Reshaping a minibinder against a bacterial four helix bundle protein

The starting design is an 84-residue minibinder that lays three helices against a helical face of its target, a four helix bundle protein from bacteria. All structures and binding outcomes here are computed predictions, not measurements.

Target sequence: MGNFKDLRVWQDAMELVVDIYQICRTDAFARDYGLRDQLQRSAVSIPSNIAEGDERGTNKESIRFFNIAKGSVAETITQLLIAYRVGYLDEKELHQLEEKAEKIRASLKNLIKARKNTSYR

Starting design: DDDDEFTEEDEVDAAKFLAAADGDGKKYSEEEIKKGVKAFMKHLRSHGMTPEHAAAAVQYMARSGLFPKEVAKMVEKAVEELEQ

Predicted complex (target, then binder):
Amino acid sequence: MGNFKDLRVWQDAMELVVDIYQICRTDAFARDYGLRDQLQRSAVSIPSNIAEGDERGTNKESIRFFNIAKGSVAETITQLLIAYRVGYLDEKELHQLEEKAEKIRASLKNLIKARKNTSYR
Amino acid sequence: DDDDEFTEEDEVDAAKFLAAADGDGKKYSEEEIKKGVKAFMKHLRSHGMTPEHAAAAVQYMARSGLFPKEVAKMVEKAVEELEQ
């Protein structure tokens, strides 16, 4: 087993997941089961695919899962924007969550680049 | 039940777990925390985490300062027991 728990990007993704679960407990959001489920699912997929990627035996497979995680970040941002537009989040909440998601996306890009460089070894 | 869904009972238990993370000031028994951890891990698994990854996630939460110190210890213990 790899040490995916030591990856900063995994830790950041877990923090985002927790934040998303907490905002989903607000009265209006909690009653929108469809959007809540979609948002929680896309958010959970981020650290799950980071962990999968870190546990793979080849850099090619690791990169594949990290790219899936990146797609899940984009989906999460889209779902957060929807939540904002329908009134479940205010602008401050949206900004904070988007900022965390964007940091994760940037970290995944760098992690993929790093894994490509080590494949020569 | 034709699908294995996150039940209302699980939702109540998981909500207690999340409330404990917010530092709601309530005293929680070890049994309450274990039920909450179990329910929250079930929720994470229903959304695509493996059992191992769900356990790792909750352990991270306990160690990262999200919970009051006493609750964090109970959460760690609960995860270890559920992994056994």
């Amino acid at each position: 087993m790899g040490n995916f728990k030591d990856l900063r990007v995994w830790q950041d993704a877990m923090e985002l997941v927790v934040d998303i679960y907490q905002i989903c407990r607000t009265d209006a959001f909690a009653r929108d089961y469809g959007l809540r489920d979609q948002l929680q699912r896309s958010a959970v997929s981020i650290p799950s695919n980071i962990a999968e990627g870190d546990e793979r035996g080849t850099n090619k497979e690791s990169i594949r899962f990290f790219n899936i995680a990146k797609g899940s970040v984009a989906e999460t941002i889209t779902q957060l924007l929807i939540a904002y537009r329908v009134g479940y989040l205010d602008e401050k909440e949206l900004h904070q969550l988007e900022e965390k998601a964007e940091k994760i996306r940037a970290s995944l890009k760098n992690l993929i680049k790093a894994r490509k460089n080590t494949s020569y070894r | 039940d034709d699908d294995d869904e996150f039940t209302e009972e699980d939702e109540v238990d998981a909500a207690k777990f999340l409330a404990a993370a917010d530092g709601d000031g309530k005293k929680y028994s070890e049994e309450e925390i274990k039920k909450g951890v179990k329910a929250f891990m079930k929720h994470l698994r229903s959304h695509g985490m493996t059992p191992e990854h769900a356990a790792a996630a909750v352990q991270y939460m306990a160690r990262s300062g999200l919970f009051p110190k006493e609750v964090a210890k109970m959460v760690e213990k609960a995860v270890e027991e559920l992994e056994q």

Binder helix 1 forms salt bridges from Glu11 and Asp22 to target Arg36 and Arg25, respectively, while its Leu18 rests on Tyr21. Helix 2 and the following loop cover target Tyr21, Arg41, Val44 and Pro47. Helix 3 places His53 by target Phe4 and Ala51, and gathers Ala57, Tyr60 and Met61 around target Met14. Each candidate is built from the best design so far, the reference, and compared with it.

The first candidate combines H47D, H53M and Y60W. His47 lies on target Arg41 and Val44, while His53 and Tyr60 supplement their packing with hydrogen bonds to target Glu55 and Glu15, respectively. The set probably impairs binding severely. No reliable pose emerges, so the loss cannot be traced to any one substitution.

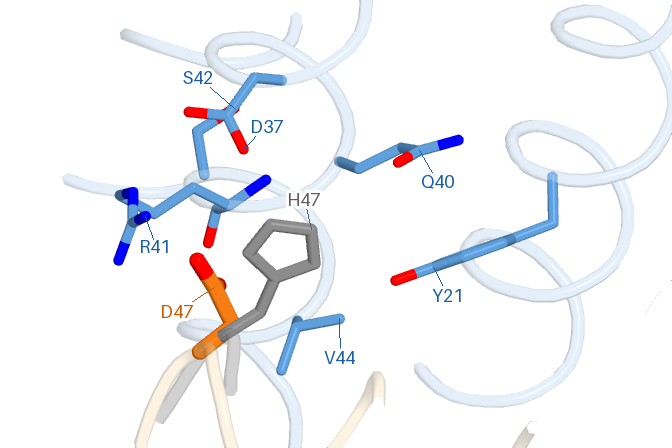
H47D overlaid on the earlier pose near target Arg41 and Val44, with the old side chain gray, the new one orange and target residues blue. These views use one predicted model apiece and draw its polar contacts as dashes; the description keeps to bonds found in a majority of the models.

Next come A19Y, G48H and E52N. Ala19 and Gly48 graze target Arg25 and Ser48, and binder Glu52 sits near the like-charged target Glu55. With these substitutions, predicted affinity falls. Tyr19 packs against target Arg25 and the charge clash goes, but Leu18 loses its backbone hydrogen bond to target Gln22, perhaps because added bulk shifts helix 1.

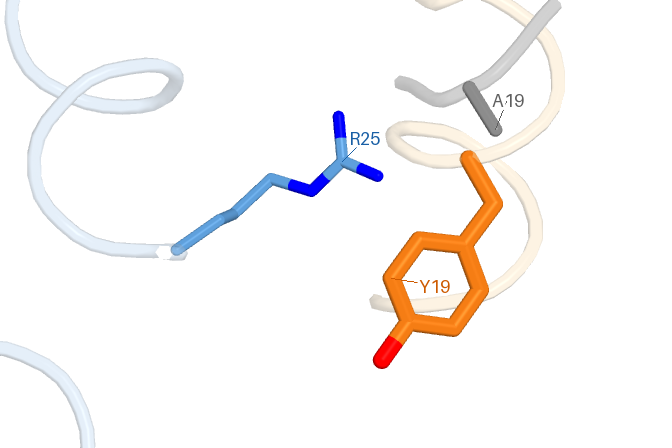
A19Y beside target Arg25.

H43W, H47N and H53I replace three histidines. His43 hydrogen bonds to target Tyr21 and Gln40, His47 covers target Arg41 and Val44, and His53 bonds to target Glu55. The variant is predicted to perform on par with the reference. Trp43 spreads over target Val17, Tyr21, Gln40 and Val44, Asn47 adds contact with Gln40, and Ile53 retains Phe4 and Ala51. Extra packing may offset the lost hydrogen bonds.

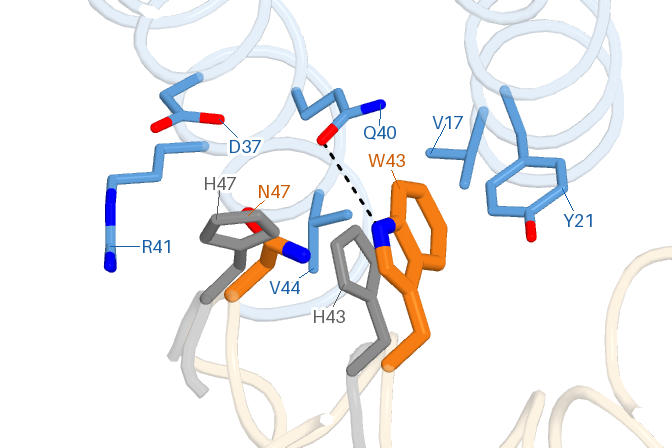
H43W and H47N among target Val17, Tyr21, Gln40, Arg41 and Val44.

H53F alone changes the histidine lodged among target Phe4, Ala51, Glu52 and Glu55. Modelled binding drops sharply, and the binder cannot be placed with confidence. A larger ring with no hydrogen bonding groups may fit poorly beside two carboxylates.

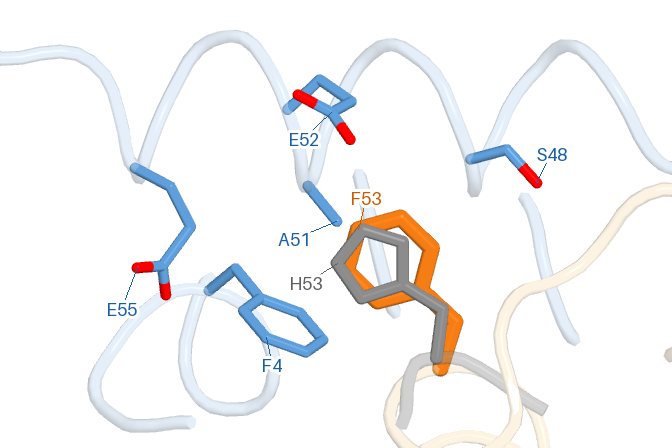
H53F near target Phe4, Ala51, Glu52 and Glu55.

H53Q puts an amide into that same site and probably makes no difference to binding. Gln53 keeps contact with target Ala51 and hydrogen bonds to Ser48, which also gains a backbone hydrogen bond from binder Gly48. A flexible polar side chain seems able to find alternative partners.

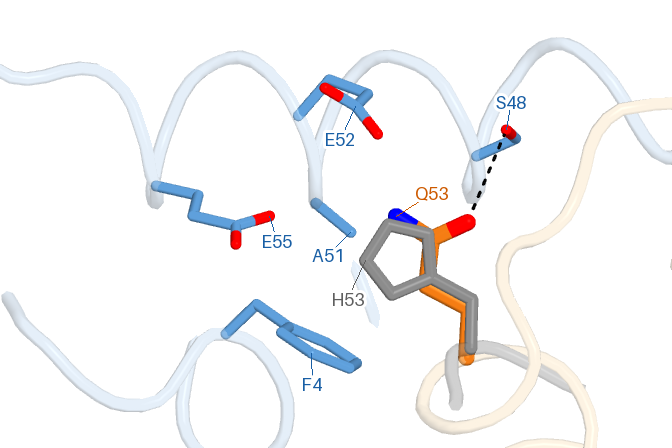
H53Q near target Ser48, Ala51 and Glu55.

L18Y enlarges the leucine resting on target Tyr21 and Arg25. The binder's computed affinity falls. There is no dependable pose to inspect, but a long, rigid phenol may not fit where leucine does.

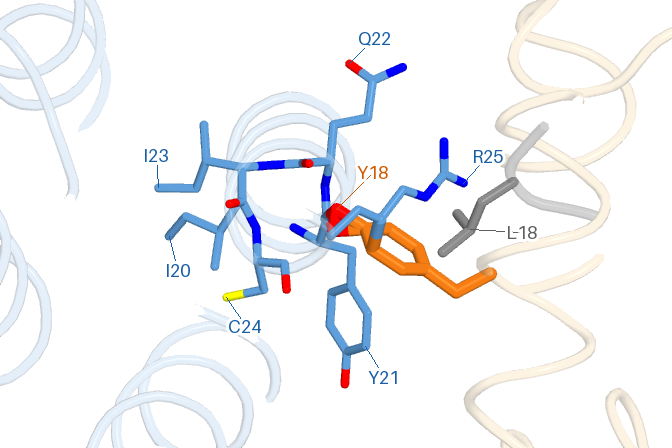
L18Y beside target Tyr21, Gln22 and Arg25.

M49I, E52L and Y60T come together. Met49 covers target Val44 and Pro47, binder Glu52 faces target Glu55, and Tyr60 spans target Trp10, Gln11 and Met14. This candidate is expected to perform far worse than the reference, and its placement is uncertain. Threonine cannot cover the area of an aromatic ring, a plausible cost, though the other substitutions may contribute.

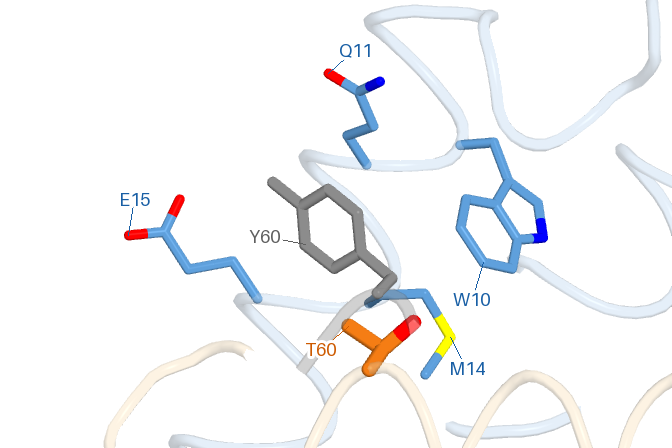
Y60T near target Trp10, Gln11, Met14 and Glu15.

H47Y, M49A and A57L alter two residues touching target Val44 and the alanine against target Met14. Predicted binding stays level. Tyr47 hydrogen bonds to target Asp37 and Gln40, Leu57 reaches target Val17 as well as Met14, and Ala49 gives up most of the methionine's packing. Gains and losses may cancel.

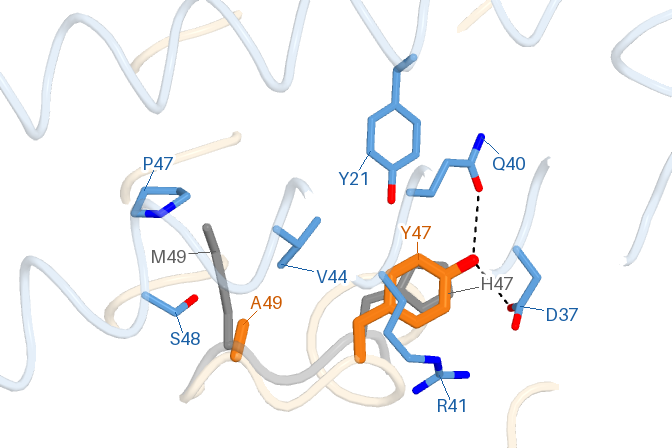
H47Y and M49A near target Asp37, Gln40, Val44 and Pro47.

A57V adds two methyl groups to the alanine facing target Met14. It probably impairs binding, and leaves no trustworthy pose. Since leucine is accommodated here, albeit alongside other changes, the trouble may be branching close to the helix backbone more than size.

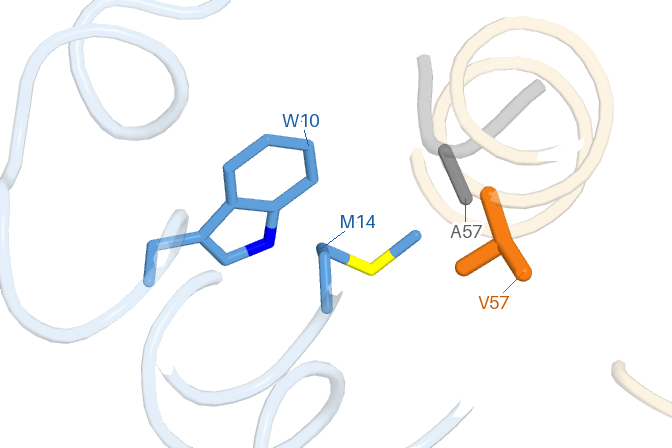
A57V beside target Trp10 and Met14.

S46K replaces a helix 2 serine that only brushes target Arg41. Predicted affinity rises substantially, and this candidate becomes the reference. Lys46 makes no lasting contact with the target, although the distant binder Leu66 gains packing against target Glu15. The contacts do not explain so large a gain. Lysine favors helices more than serine does, so a steadier helix 2 is one possibility.

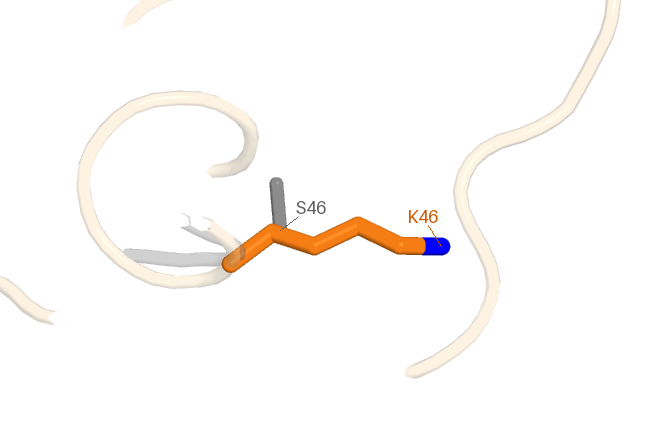
S46K, with no target residue near enough to be drawn.

With Lys46 carried forward, the next candidate adds L18Y, D22N and Y60F. Leu18 and Asp22 both touch target Gln22 in this reference, and Tyr60 hydrogen bonds to target Glu15. The variant performs far worse in the prediction. Phe60 keeps the aromatic packing without that bond, Tyr18 loses the backbone bond to Gln22, and Asn22 hardly reaches it. L18Y is a suspect, having been unfavorable alone.

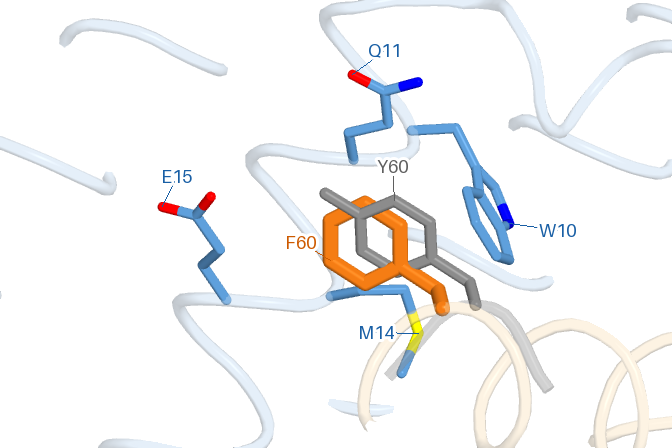
Y60F against target Trp10, Gln11, Met14 and Glu15.

A19I, F40L and L66I change residues that respectively skim target Arg25, rest on Tyr21 and contact Glu15. Computed binding drops steeply. Ile19 remains peripheral, Leu40 still meets target Tyr21, and Ile66 lies on target Val18. Helix 1 loses a backbone hydrogen bond and some packing at target Gln22, suggesting that these nonpolar swaps change how the binder sits.

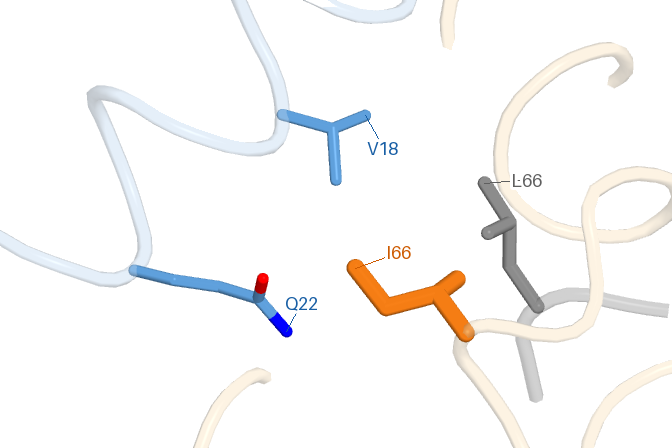
L66I near target Val18 and Gln22, with the old binder overlaid on the new pose.

A57I returns to the alanine against target Met14. It probably impairs binding greatly, with no convincing pose. Isoleucine shares valine's branched beta carbon, supporting the idea that this position has little room near the backbone.

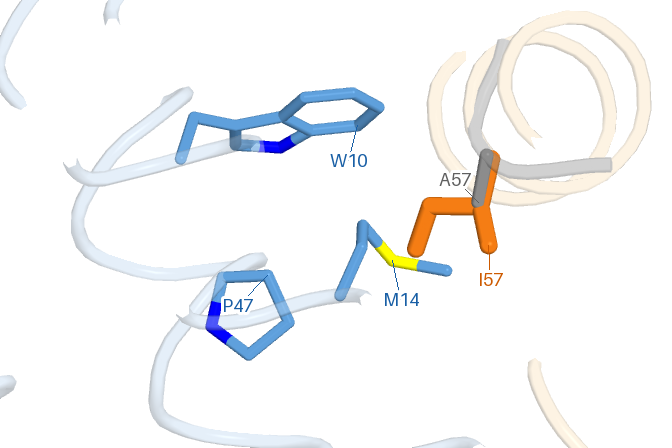
A57I near target Trp10, Met14 and Pro47.

D13Y, H47N and Y60W follow. Asp13 has no stable target partner, His47 lies on target Gln40, Arg41 and Val44, and Tyr60 covers the patch around target Trp10. Predicted affinity rises, and all three substitutions enter the reference. Asn47 hydrogen bonds to target Tyr21 while retaining Arg41 and Val44, Trp60 covers target Trp10, Met14 and Glu15, and Tyr13 stays off the interface. The new bond or the broad indole could help, but neither is isolated, and both substitutions occur in earlier combinations that bring no gain.

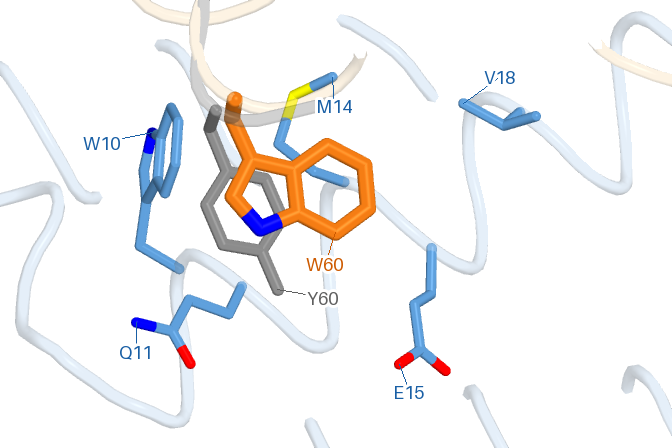
Y60W against target Trp10, Met14 and Glu15.

L18K, D22E and M49N alter the leucine on target Tyr21 and Arg25, the aspartate on target Gln22, and the methionine on target Val44 and Pro47. The variant is predicted to perform far worse than the reference and has no well-defined pose. Making two hydrophobic contacts polar is a likely cost, and Lys18 would also bring positive charge toward target Arg25.

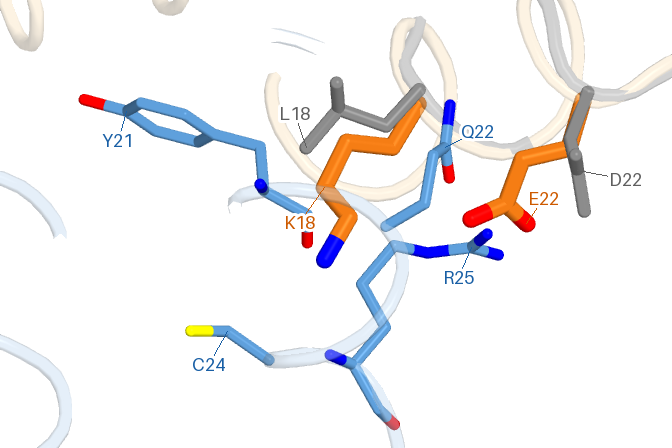
L18K and D22E overlaid on the earlier pose near target Tyr21, Gln22 and Arg25.

A15N changes an alanine at the fringe of target Arg25. Modelled binding stays level. Asn15 makes the same glancing contact, so the position seems to contribute little.

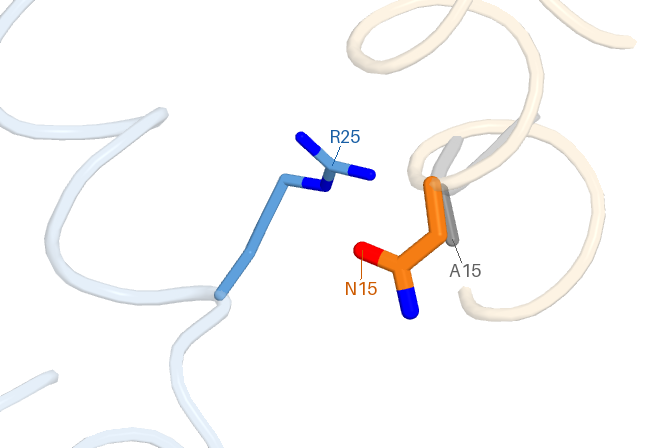
A15N beside target Arg25.

L44Y replaces a helix 2 leucine touching target Tyr21 and Val44. It probably impairs binding. Tyr44 keeps both partners and adds target Val17, while binder Asp22 regains its salt bridge to target Arg25. These contacts do not account for the decline, though burying a larger ring and its hydroxyl may carry a cost.

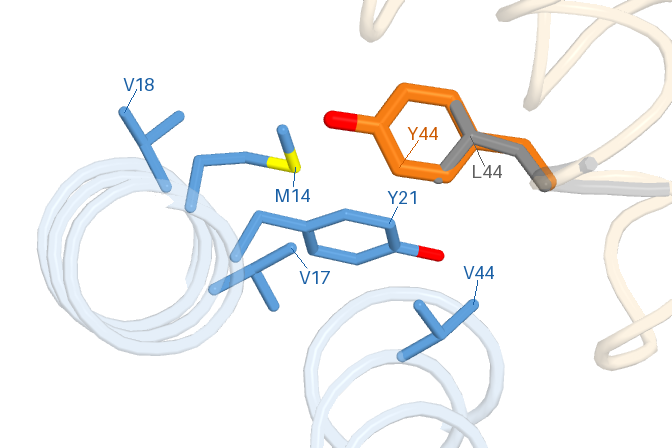
L44Y among target Val17, Tyr21 and Val44.

A14L, A15N and E52K affect binder residues with little or no target contact in this reference. Expected affinity stays where it was. Leu14 and Asn15 remain peripheral, Lys52 forms a salt bridge with target Glu55, and Leu44 loses contact with target Tyr21. A salt bridge at the rim may offer little when water competes for both charges.

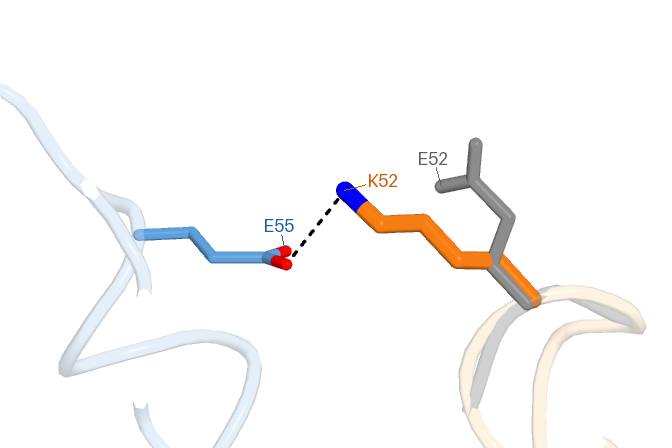
E52K beside target Glu55.

H53Q is tried on the current reference, where His53 still contacts target Phe4, Ala51, Glu52 and Glu55. The variant is predicted to perform on par, and is not kept. Gln53 touches target Ala51 and hydrogen bonds to target Ser48 and Glu52, again apparently an even exchange.

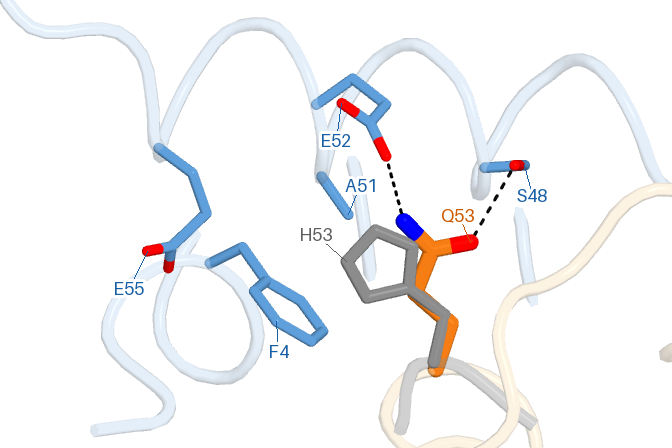
H53Q among target Ser48, Ala51 and Glu52.

The best design overall carries D13Y, S46K, H47N and Y60W. It is predicted to bind far better than the starting design, with a confidently modelled interface.

Final design: DDDDEFTEEDEVYAAKFLAAADGDGKKYSEEEIKKGVKAFMKHLRKNGMTPEHAAAAVQWMARSGLFPKEVAKMVEKAVEELEQ

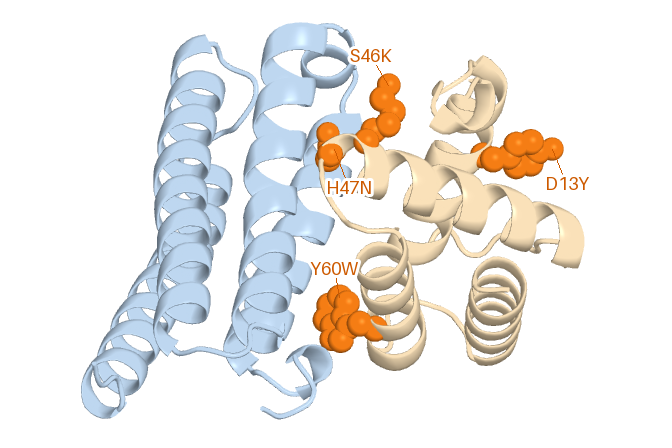
The final complex, with the target pale blue, the binder pale orange and the side chains that differ from the start as orange spheres.

The predictions favor a binder that surrounds target Tyr21 and Val44 with well-fitted hydrophobic side chains, here Leu18, Phe40, Leu44 and Met49, while His43 and Asn47 hydrogen bond to the tyrosine. Over target Trp10 and Met14, they favor a large aromatic at binder position 60, tryptophan or tyrosine, beside a small Ala57, with Met61 and Leu66 covering target Val18. Position 53 accepts histidine or glutamine against the partly acidic patch around target Ala51. Lysine at 46 gives the one gain attributable to a single substitution, despite having no steady target partner.

On the binder, the predictions argue against tyrosine at 18 or 44, phenylalanine at 53, and beta-branched residues at 57. Polar replacements at 18 and 49 and threonine at 60 also look unfavorable, though that evidence comes only from combinations. On this surface, additional contacts alone are a poor guide to better predicted binding.